Our target is an HNH domain-containing protein from Nostocales, an order of cyanobacteria, and the chain shown may be only one domain of it. HNH domains are best known from enzymes that cut DNA. Every structure and every outcome below is computed; nothing here is measured, so whether any of these designs really binds is unknown.

Target sequence: MLTKKICIEYYGINCYVCGFNFEKFYGEIGQGFTHIHHLISLSQINQEYEVYPVQDLRPVCPNCHAMIHRKNPPYTIEQIKNILE

The binder is a nanobody, a single antibody domain that usually grips through three loops, CDR1, CDR2 and CDR3. Residues are numbered sequentially along each chain, not by an antibody scheme.

Starting binder sequence: QVQLVESGGGVVQPGRSLRLSCAASGSLRYINIMGWYRQAPGKQRELVASIASVFGFTNYADSVKGRFTISRDNSKNTMYLQMNSLKPEDTAVYYCYAQKMNYEPDRPLTFPDYWGQGTQVTVSS

Computed backbone of the complex, before any changes:
């Protein structure tokens, strides 16, 4: 909850990949809505890891979030943006 | 850098139609929204219609709903505003507008605005 709020405060509510804004499209029902994507696939270290909202998280719309996870390991933000060119 | 050039303005009688065109050129990657604004003498510039790149959804000012239609031809990088049933209240300078989405890794997105020079629409008898 707090990490999502901090992420949104820093990056804004628009999808970081495609720019989609739910409130602009859906009005009030879309206010504050986004998915949160974790940049780091943290299977590399078997230790406790503190999530840093600005460093580790990005707001993304559900569509881009689903596309990011179409492969394993997931696409990076840059890879998805390049596909959308 | 985006360059926007409007055309199609003029003087028409109430009830008639005009079609505005906006030709876009330059760096057209990552356009988030395109649209039309207007400014009548002594008033603030106001949104008339917009069209988002994502899903192509449109938005209209209440004063023009049912009369104006925004559209685009992506093959020509041109946006249009079809203005039907024109009223004297529609008299204004109409501006083409584009909003880009600027991306820098690990930084917030920014959304710079670009404006055309404007085209005059005058509706009078």

The target's site combines helix residues (Tyr10, Phe25, Ile77, Glu78, Lys81), loop residues (Asn14, Tyr16, Cys18, Phe20, Glu85) and Arg58 on a strand. It is therefore partly greasy and aromatic, partly charged. In the starting model, the binder's CDR3 covers Tyr16 and its surroundings, CDR2 lies over Cys18, Phe20 and Phe25, and Arg29 in CDR1 pairs with Glu85. We call the best design so far the reference, and each round is judged against it. Try to guess each outcome before reading on.

Round one is M101V, in CDR3. Met101 rests against the target's Cys18. If M101V is introduced, the predicted verdict for binding is a large impairment, and the reference stays. The model no longer places the binder with confidence, so there are no new contacts to read. Valine is shorter than methionine and probably fills the space by Cys18 less well.

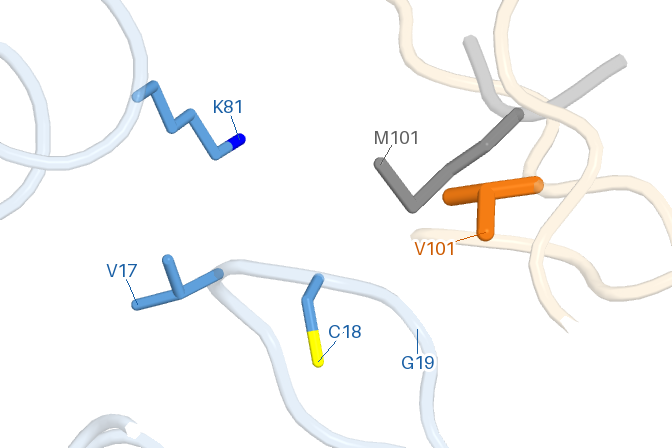
Close-up of M101V, with the old side chain in gray, the new one in orange, and the target's Val17, Cys18, Gly19 and Lys81 in blue. Dashes in these pictures mark polar contacts in a single prediction; the text follows the consensus of the predictions, so the two can differ.

The second round is Y103F, also in CDR3. Tyr103 lies against the target's Tyr16, Ile77, Glu78 and Lys81, and hydrogen-bonds to Glu78. Bottom line on Y103F: much poorer predicted binding, so the change is dropped. Again the model finds no trustworthy placement. Phenylalanine keeps the ring but lacks the hydroxyl, so the lost hydrogen bond to Glu78 is the likely cost.

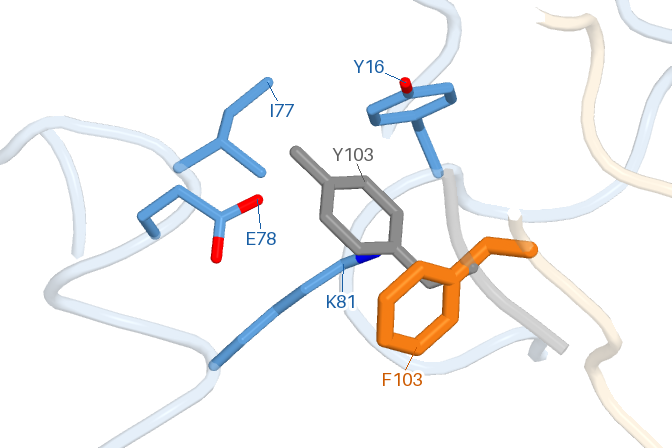
Close-up of Y103F beside the target's Tyr16, Ile77, Glu78 and Lys81.

Round three returns to Met101, and its contact with Cys18, with M101L. The binder is altered by this change, and its predicted grip on the target is thereby greatly loosened. The reference stands. No dependable interface remains to inspect. Leucine is about as greasy as methionine, so greasiness alone seems insufficient; both failed replacements are branched, and methionine's slender, flexible chain may suit this spot better.

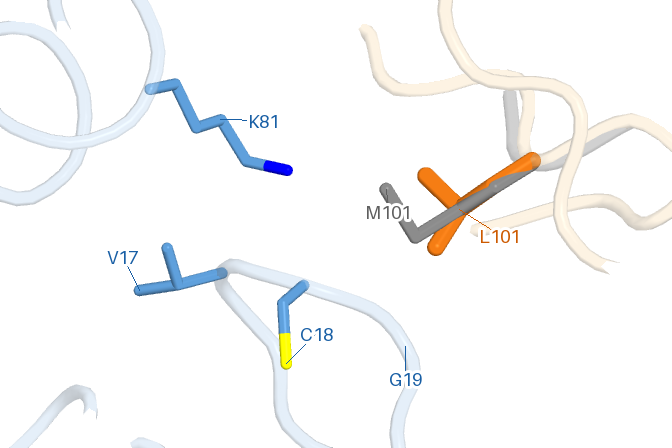
Close-up of M101L, the variant laid onto the earlier design's pose, near the target's Val17, Cys18, Gly19 and Lys81.

Round four is A52D, in CDR2. Ala52 has no steady contact with the target in the reference. The interface after A52D is predicted to be far less stable, and the change is not kept. The binder's position becomes uncertain. The old contacts do not explain this, though a negative charge may sit poorly so near the greasy Phe20.

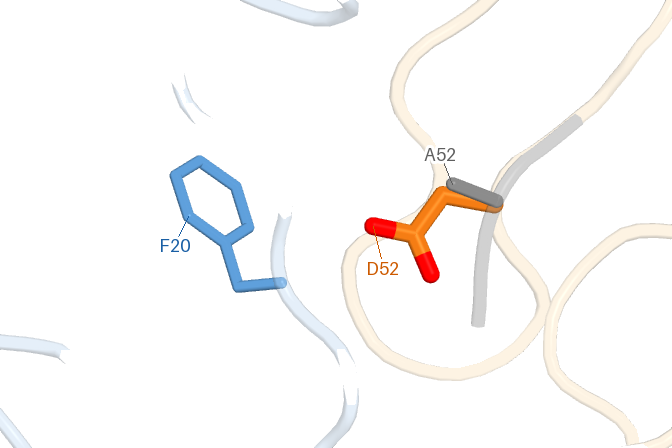
Close-up of A52D, the variant laid onto the earlier design's pose, near the target's Phe20.

Round five is L109I, in CDR3, where Leu109 covers part of the target's Tyr16. Logged outcome for L109I: binder likely far looser than the reference, which remains in place. The model offers no reliable new contacts. Isoleucine is just as greasy but branches closer to the backbone, so shape is the likelier problem.

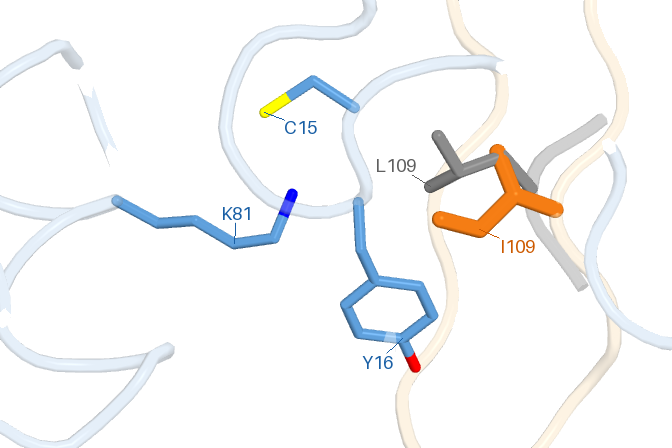
Close-up of L109I near the target's Cys15, Tyr16 and Lys81.

Round six makes two CDR3 changes together, D106Q and F111A. Asp106 forms a salt bridge with the target's Arg58 and a hydrogen bond from its own backbone to Tyr16; Phe111 rests on Asn14. If D106Q and F111A are introduced together, the predicted verdict is a large impairment, and neither is carried forward. The pose is lost. Glutamine has no charge to offer Arg58 and alanine has no ring, but the pair cannot tell us which loss matters more.

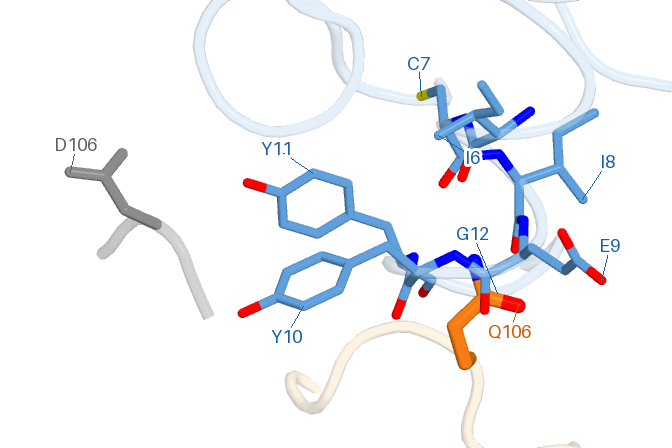
Close-up of D106Q, the variant laid onto the earlier design's pose, near the target's stretch from Ile6 to Gly12.

Round seven is F55A, in CDR2. Phe55 meets the target's Phe20, ring to greasy ring. Bottom line on F55A: much poorer predicted binding, and the reference is unchanged. With no settled arrangement, the new contacts are unknown. Alanine is probably too small to replace the lost aromatic surface.

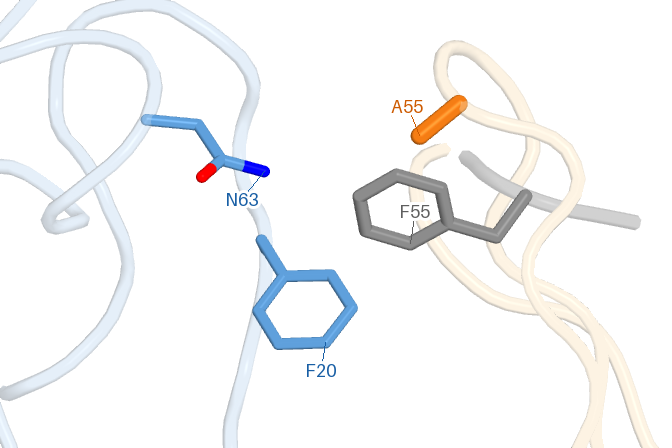
Close-up of F55A near the target's Phe20 and Asn63.

Round eight is P108M, in CDR3. Pro108 lies against the target's Tyr10. The binder is altered by P108M, and its predicted hold is thereby much weakened; the change is set aside. The model cannot seat the variant convincingly. Methionine is greasy too, but it lacks proline's rigidity, which may help hold the loop in shape.

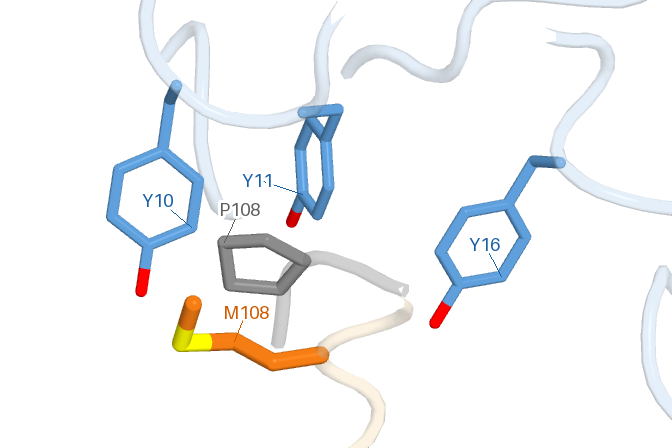
Close-up of P108M near the target's Tyr10, Tyr11 and Tyr16.

Round nine is R29I, in CDR1. Arg29 touches the target's Glu85 and forms a salt bridge with it. The interface after R29I is predicted to be far less stable, and the reference holds. No firm contacts can be read from the new model. Isoleucine carries no charge, so it leaves Glu85 without its partner.

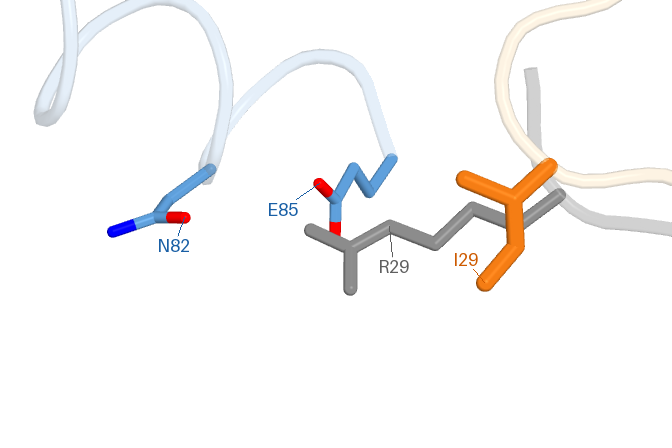
Close-up of R29I near the target's Asn82 and Glu85.

Round ten pairs F57M in CDR2 with R107K in CDR3. Phe57 lies on the target's Phe25. Arg107 hydrogen-bonds to Tyr10 and also, through its backbone, to Tyr16. Logged outcome for F57M with R107K: binder likely tighter than the reference. Both changes are carried forward, and this design becomes the new reference. Met57 still covers Phe25, while Lys107 keeps the backbone bond to Tyr16 but loses the one to Tyr10. The contact list shows no clear gain, and the two changes are never separated, so neither earns the credit.

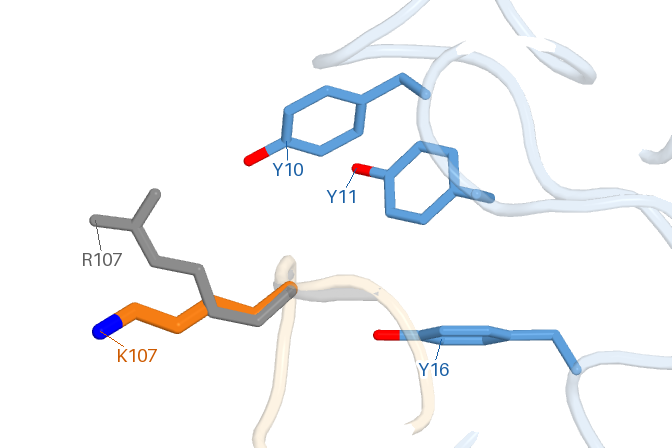
Close-up of R107K near the target's Tyr10, Tyr11 and Tyr16.

Round eleven combines Y30G in CDR1 with P108A in CDR3. In the new reference, Tyr30 uses its side chain to hydrogen-bond to the backbone of the target's Lys81, and Pro108 again lies against Tyr10. If Y30G and P108A are introduced, the predicted verdict for binding is a large impairment, and both are dropped. The placement falls apart. Glycine has no side chain with which to reach Lys81, and alanine lacks proline's stiffness; their shares cannot be separated.

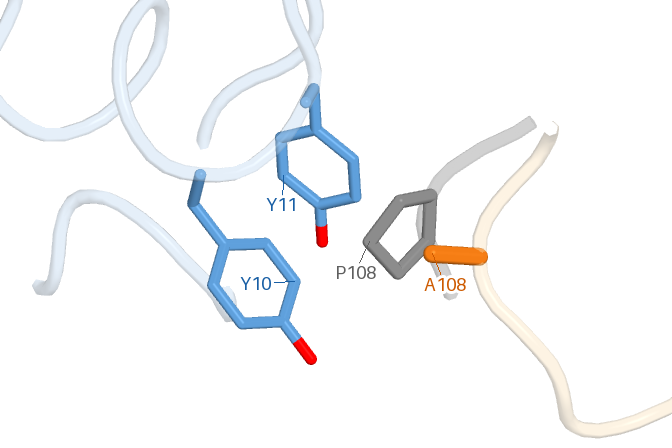
Close-up of P108A near the target's Tyr10 and Tyr11.

Round twelve is V54I, in CDR2, where Val54 touches the target's Phe20. Bottom line on V54I: predicted binding is about the same. The reference is kept. Ile54 reaches Cys18 as well as Phe20, so the slightly larger greasy side chain fits, but the extra contact brings no clear predicted benefit.

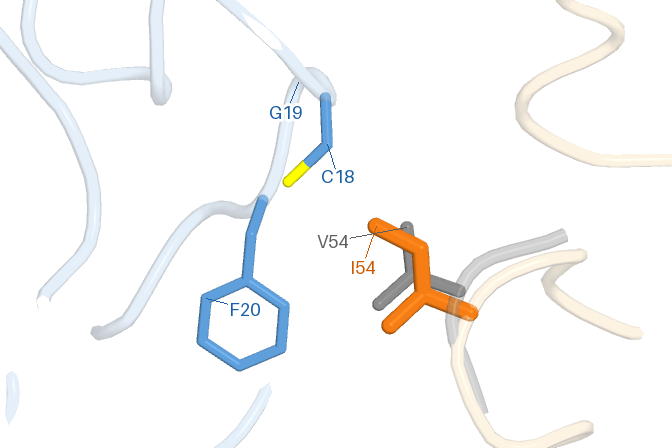
Close-up of V54I near the target's Cys18, Gly19 and Phe20.

Round thirteen is Y103Q. Tyr103 still covers Tyr16, Ile77, Glu78 and Lys81, with its hydrogen bond to Glu78. The binder is altered by Y103Q, and its predicted grip is thereby greatly loosened; the change is not kept. The model gives no confident seat for Gln103. Glutamine is polar but has no ring, so it likely gives up much of the contact surface.

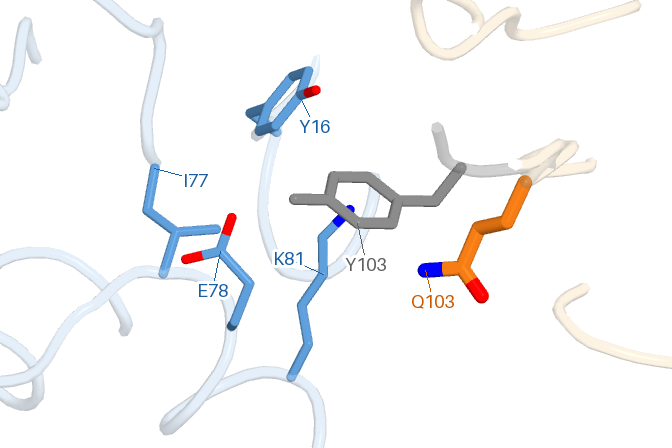
Close-up of Y103Q beside the target's Tyr16, Ile77, Glu78 and Lys81.

Round fourteen joins R29Q in CDR1 with Y103W in CDR3. Arg29 now hydrogen-bonds to the target's Asn82 besides pairing with Glu85; Tyr103 has the contacts just described. The interface after R29Q and Y103W is predicted to be less stable, a plain loss, and the reference stays. This time the pose survives. Trp103 covers the same four residues without the bond to Glu78, and Gln29 has only a slight brush with Glu85. The lost polar contacts probably cost something, in proportions we cannot assign.

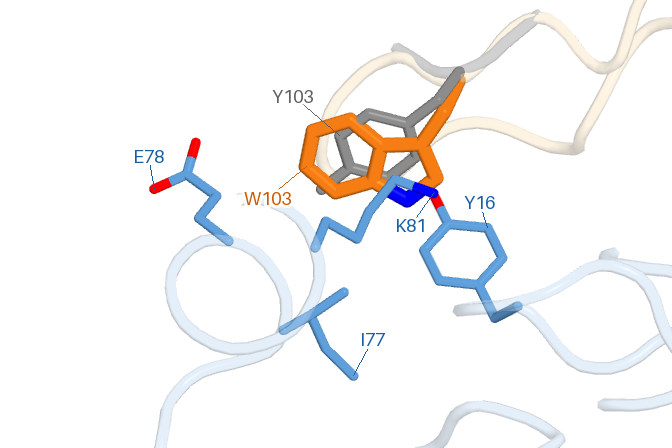
Close-up of Y103W beside the target's Tyr16, Ile77, Glu78 and Lys81.

Round fifteen pairs Y103F with L109V, both in CDR3. Tyr103 has its usual four neighbors and its bond to Glu78, and Leu109 covers Tyr16. Logged outcome for Y103F with L109V: binder likely far looser than the reference, so neither is adopted. No reliable pose emerges. The missing hydroxyl and the smaller, differently branched valine are both plausible causes.

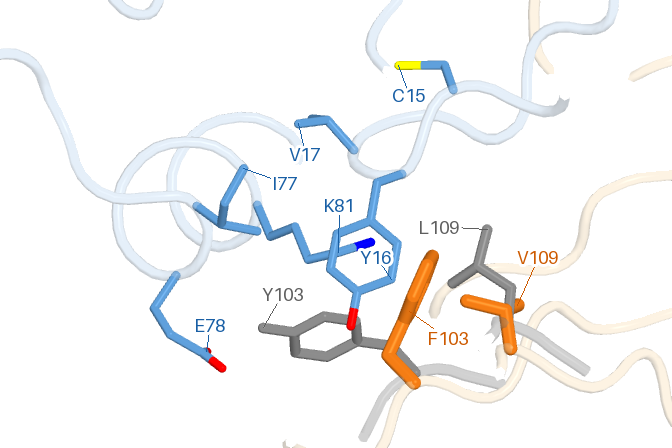
Close-up of Y103F and L109V, the variant laid onto the earlier design's pose, near the target's Tyr16, Ile77, Glu78 and Lys81.

Round sixteen is Q99E, in CDR3. Gln99 has no steady contact with the target. If Q99E is introduced, the predicted verdict for binding is improvement, and the change is carried into a new reference. Glu99 forms a salt bridge with the target's Lys24, a sensible match of opposite charges. Elsewhere, Asn32 gains a side-chain hydrogen bond to the backbone of Gly19, and Ile33 reaches Phe25, while Phe55 lets go of Phe20 and Phe25.

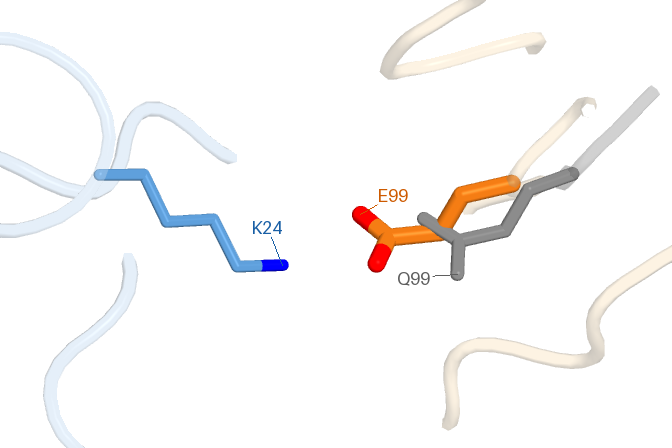
Close-up of Q99E near the target's Lys24.

Round seventeen is N59Q, in CDR2. The side chain of Asn59 hydrogen-bonds to the backbone of the target's Lys24, and it also touches Phe25. Bottom line on N59Q: much poorer predicted binding, and the reference stands. The binder is no longer placed with confidence. Glutamine has the same amide group on a longer chain, so length, not polarity, is the likely trouble.

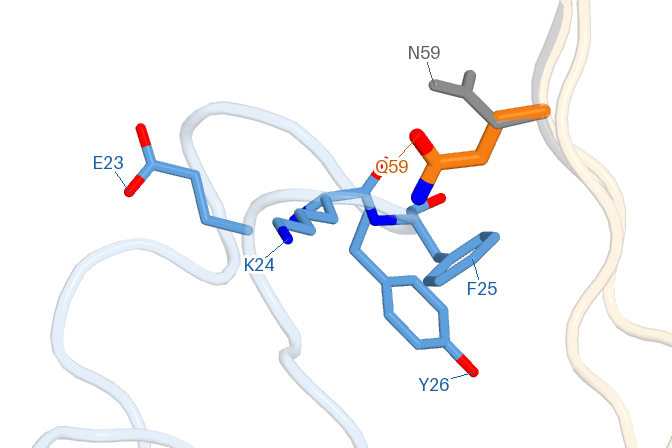
Close-up of N59Q, the variant laid onto the earlier design's pose, near the target's Glu23, Lys24, Phe25 and Tyr26.

Round eighteen is S50R, in CDR2. Ser50 makes only marginal contact with the target's Phe25. The binder is altered by S50R, and its predicted grip on the target is thereby greatly tightened. The change is kept. The side chain of Arg50 hydrogen-bonds to the backbone of Lys24 and lies along both Lys24 and Phe25. Its greater length and polar end probably let it reach what serine could not.

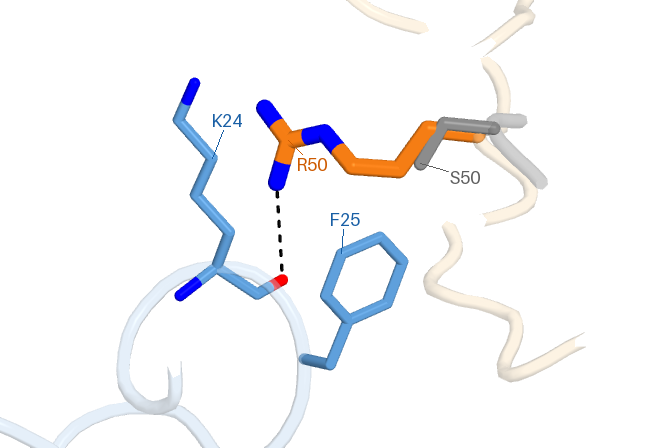
Close-up of S50R near the target's Lys24 and Phe25.

That design is the overall best, and it is predicted to bind far better than the starting one. It carries four changes: S50R, F57M, Q99E and R107K.

Final binder sequence: QVQLVESGGGVVQPGRSLRLSCAASGSLRYINIMGWYRQAPGKQRELVARIASVFGMTNYADSVKGRFTISRDNSKNTMYLQMNSLKPEDTAVYYCYAEKMNYEPDKPLTFPDYWGQGTQVTVSS

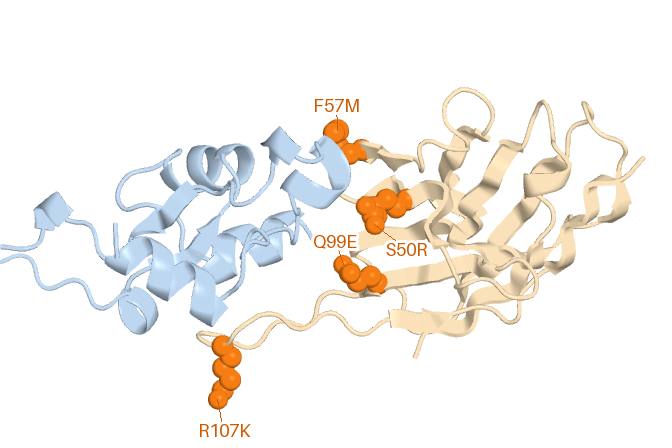
The whole final complex, with the target in pale blue, the binder in pale orange, and the side chains that differ from the start shown as orange spheres.

What does this target want from a binder? The predictions favor a CDR3 that keeps tyrosine at 103, where both a ring and a hydroxyl seem useful beside Tyr16, Ile77, Glu78 and Lys81. They favor methionine at 101 against Cys18, leucine at 109 against Tyr16, and proline at 108 against Tyr10; similar greasiness does not rescue the substitutes tried. Asp106 suits Arg58 by charge, and Phe111 covers Asn14, but these two were changed only together.

Around Lys24 and Phe25, the predictions favor an acid at 99, a long side chain able to hydrogen-bond at 50, and asparagine at 59. Methionine at 57 and lysine at 107 are acceptable, though which of them helps is unresolved. Position 54 takes either valine or isoleucine.

Two positions call for more caution. Losing Phe55 or the charge of Arg29 is predicted to hurt, yet in the final model Phe55 rests on Asn63 instead of Phe20, and Tyr30, not Arg29, holds Glu85. Their roles depend on the rest of the interface.

As for what to avoid, the predictions speak against a negative charge at 52, a shrunken side chain at 55, and branched replacements at 101 or 109. Where a change cost the model its pose, the reason remains an inference, because there was no new interface to examine.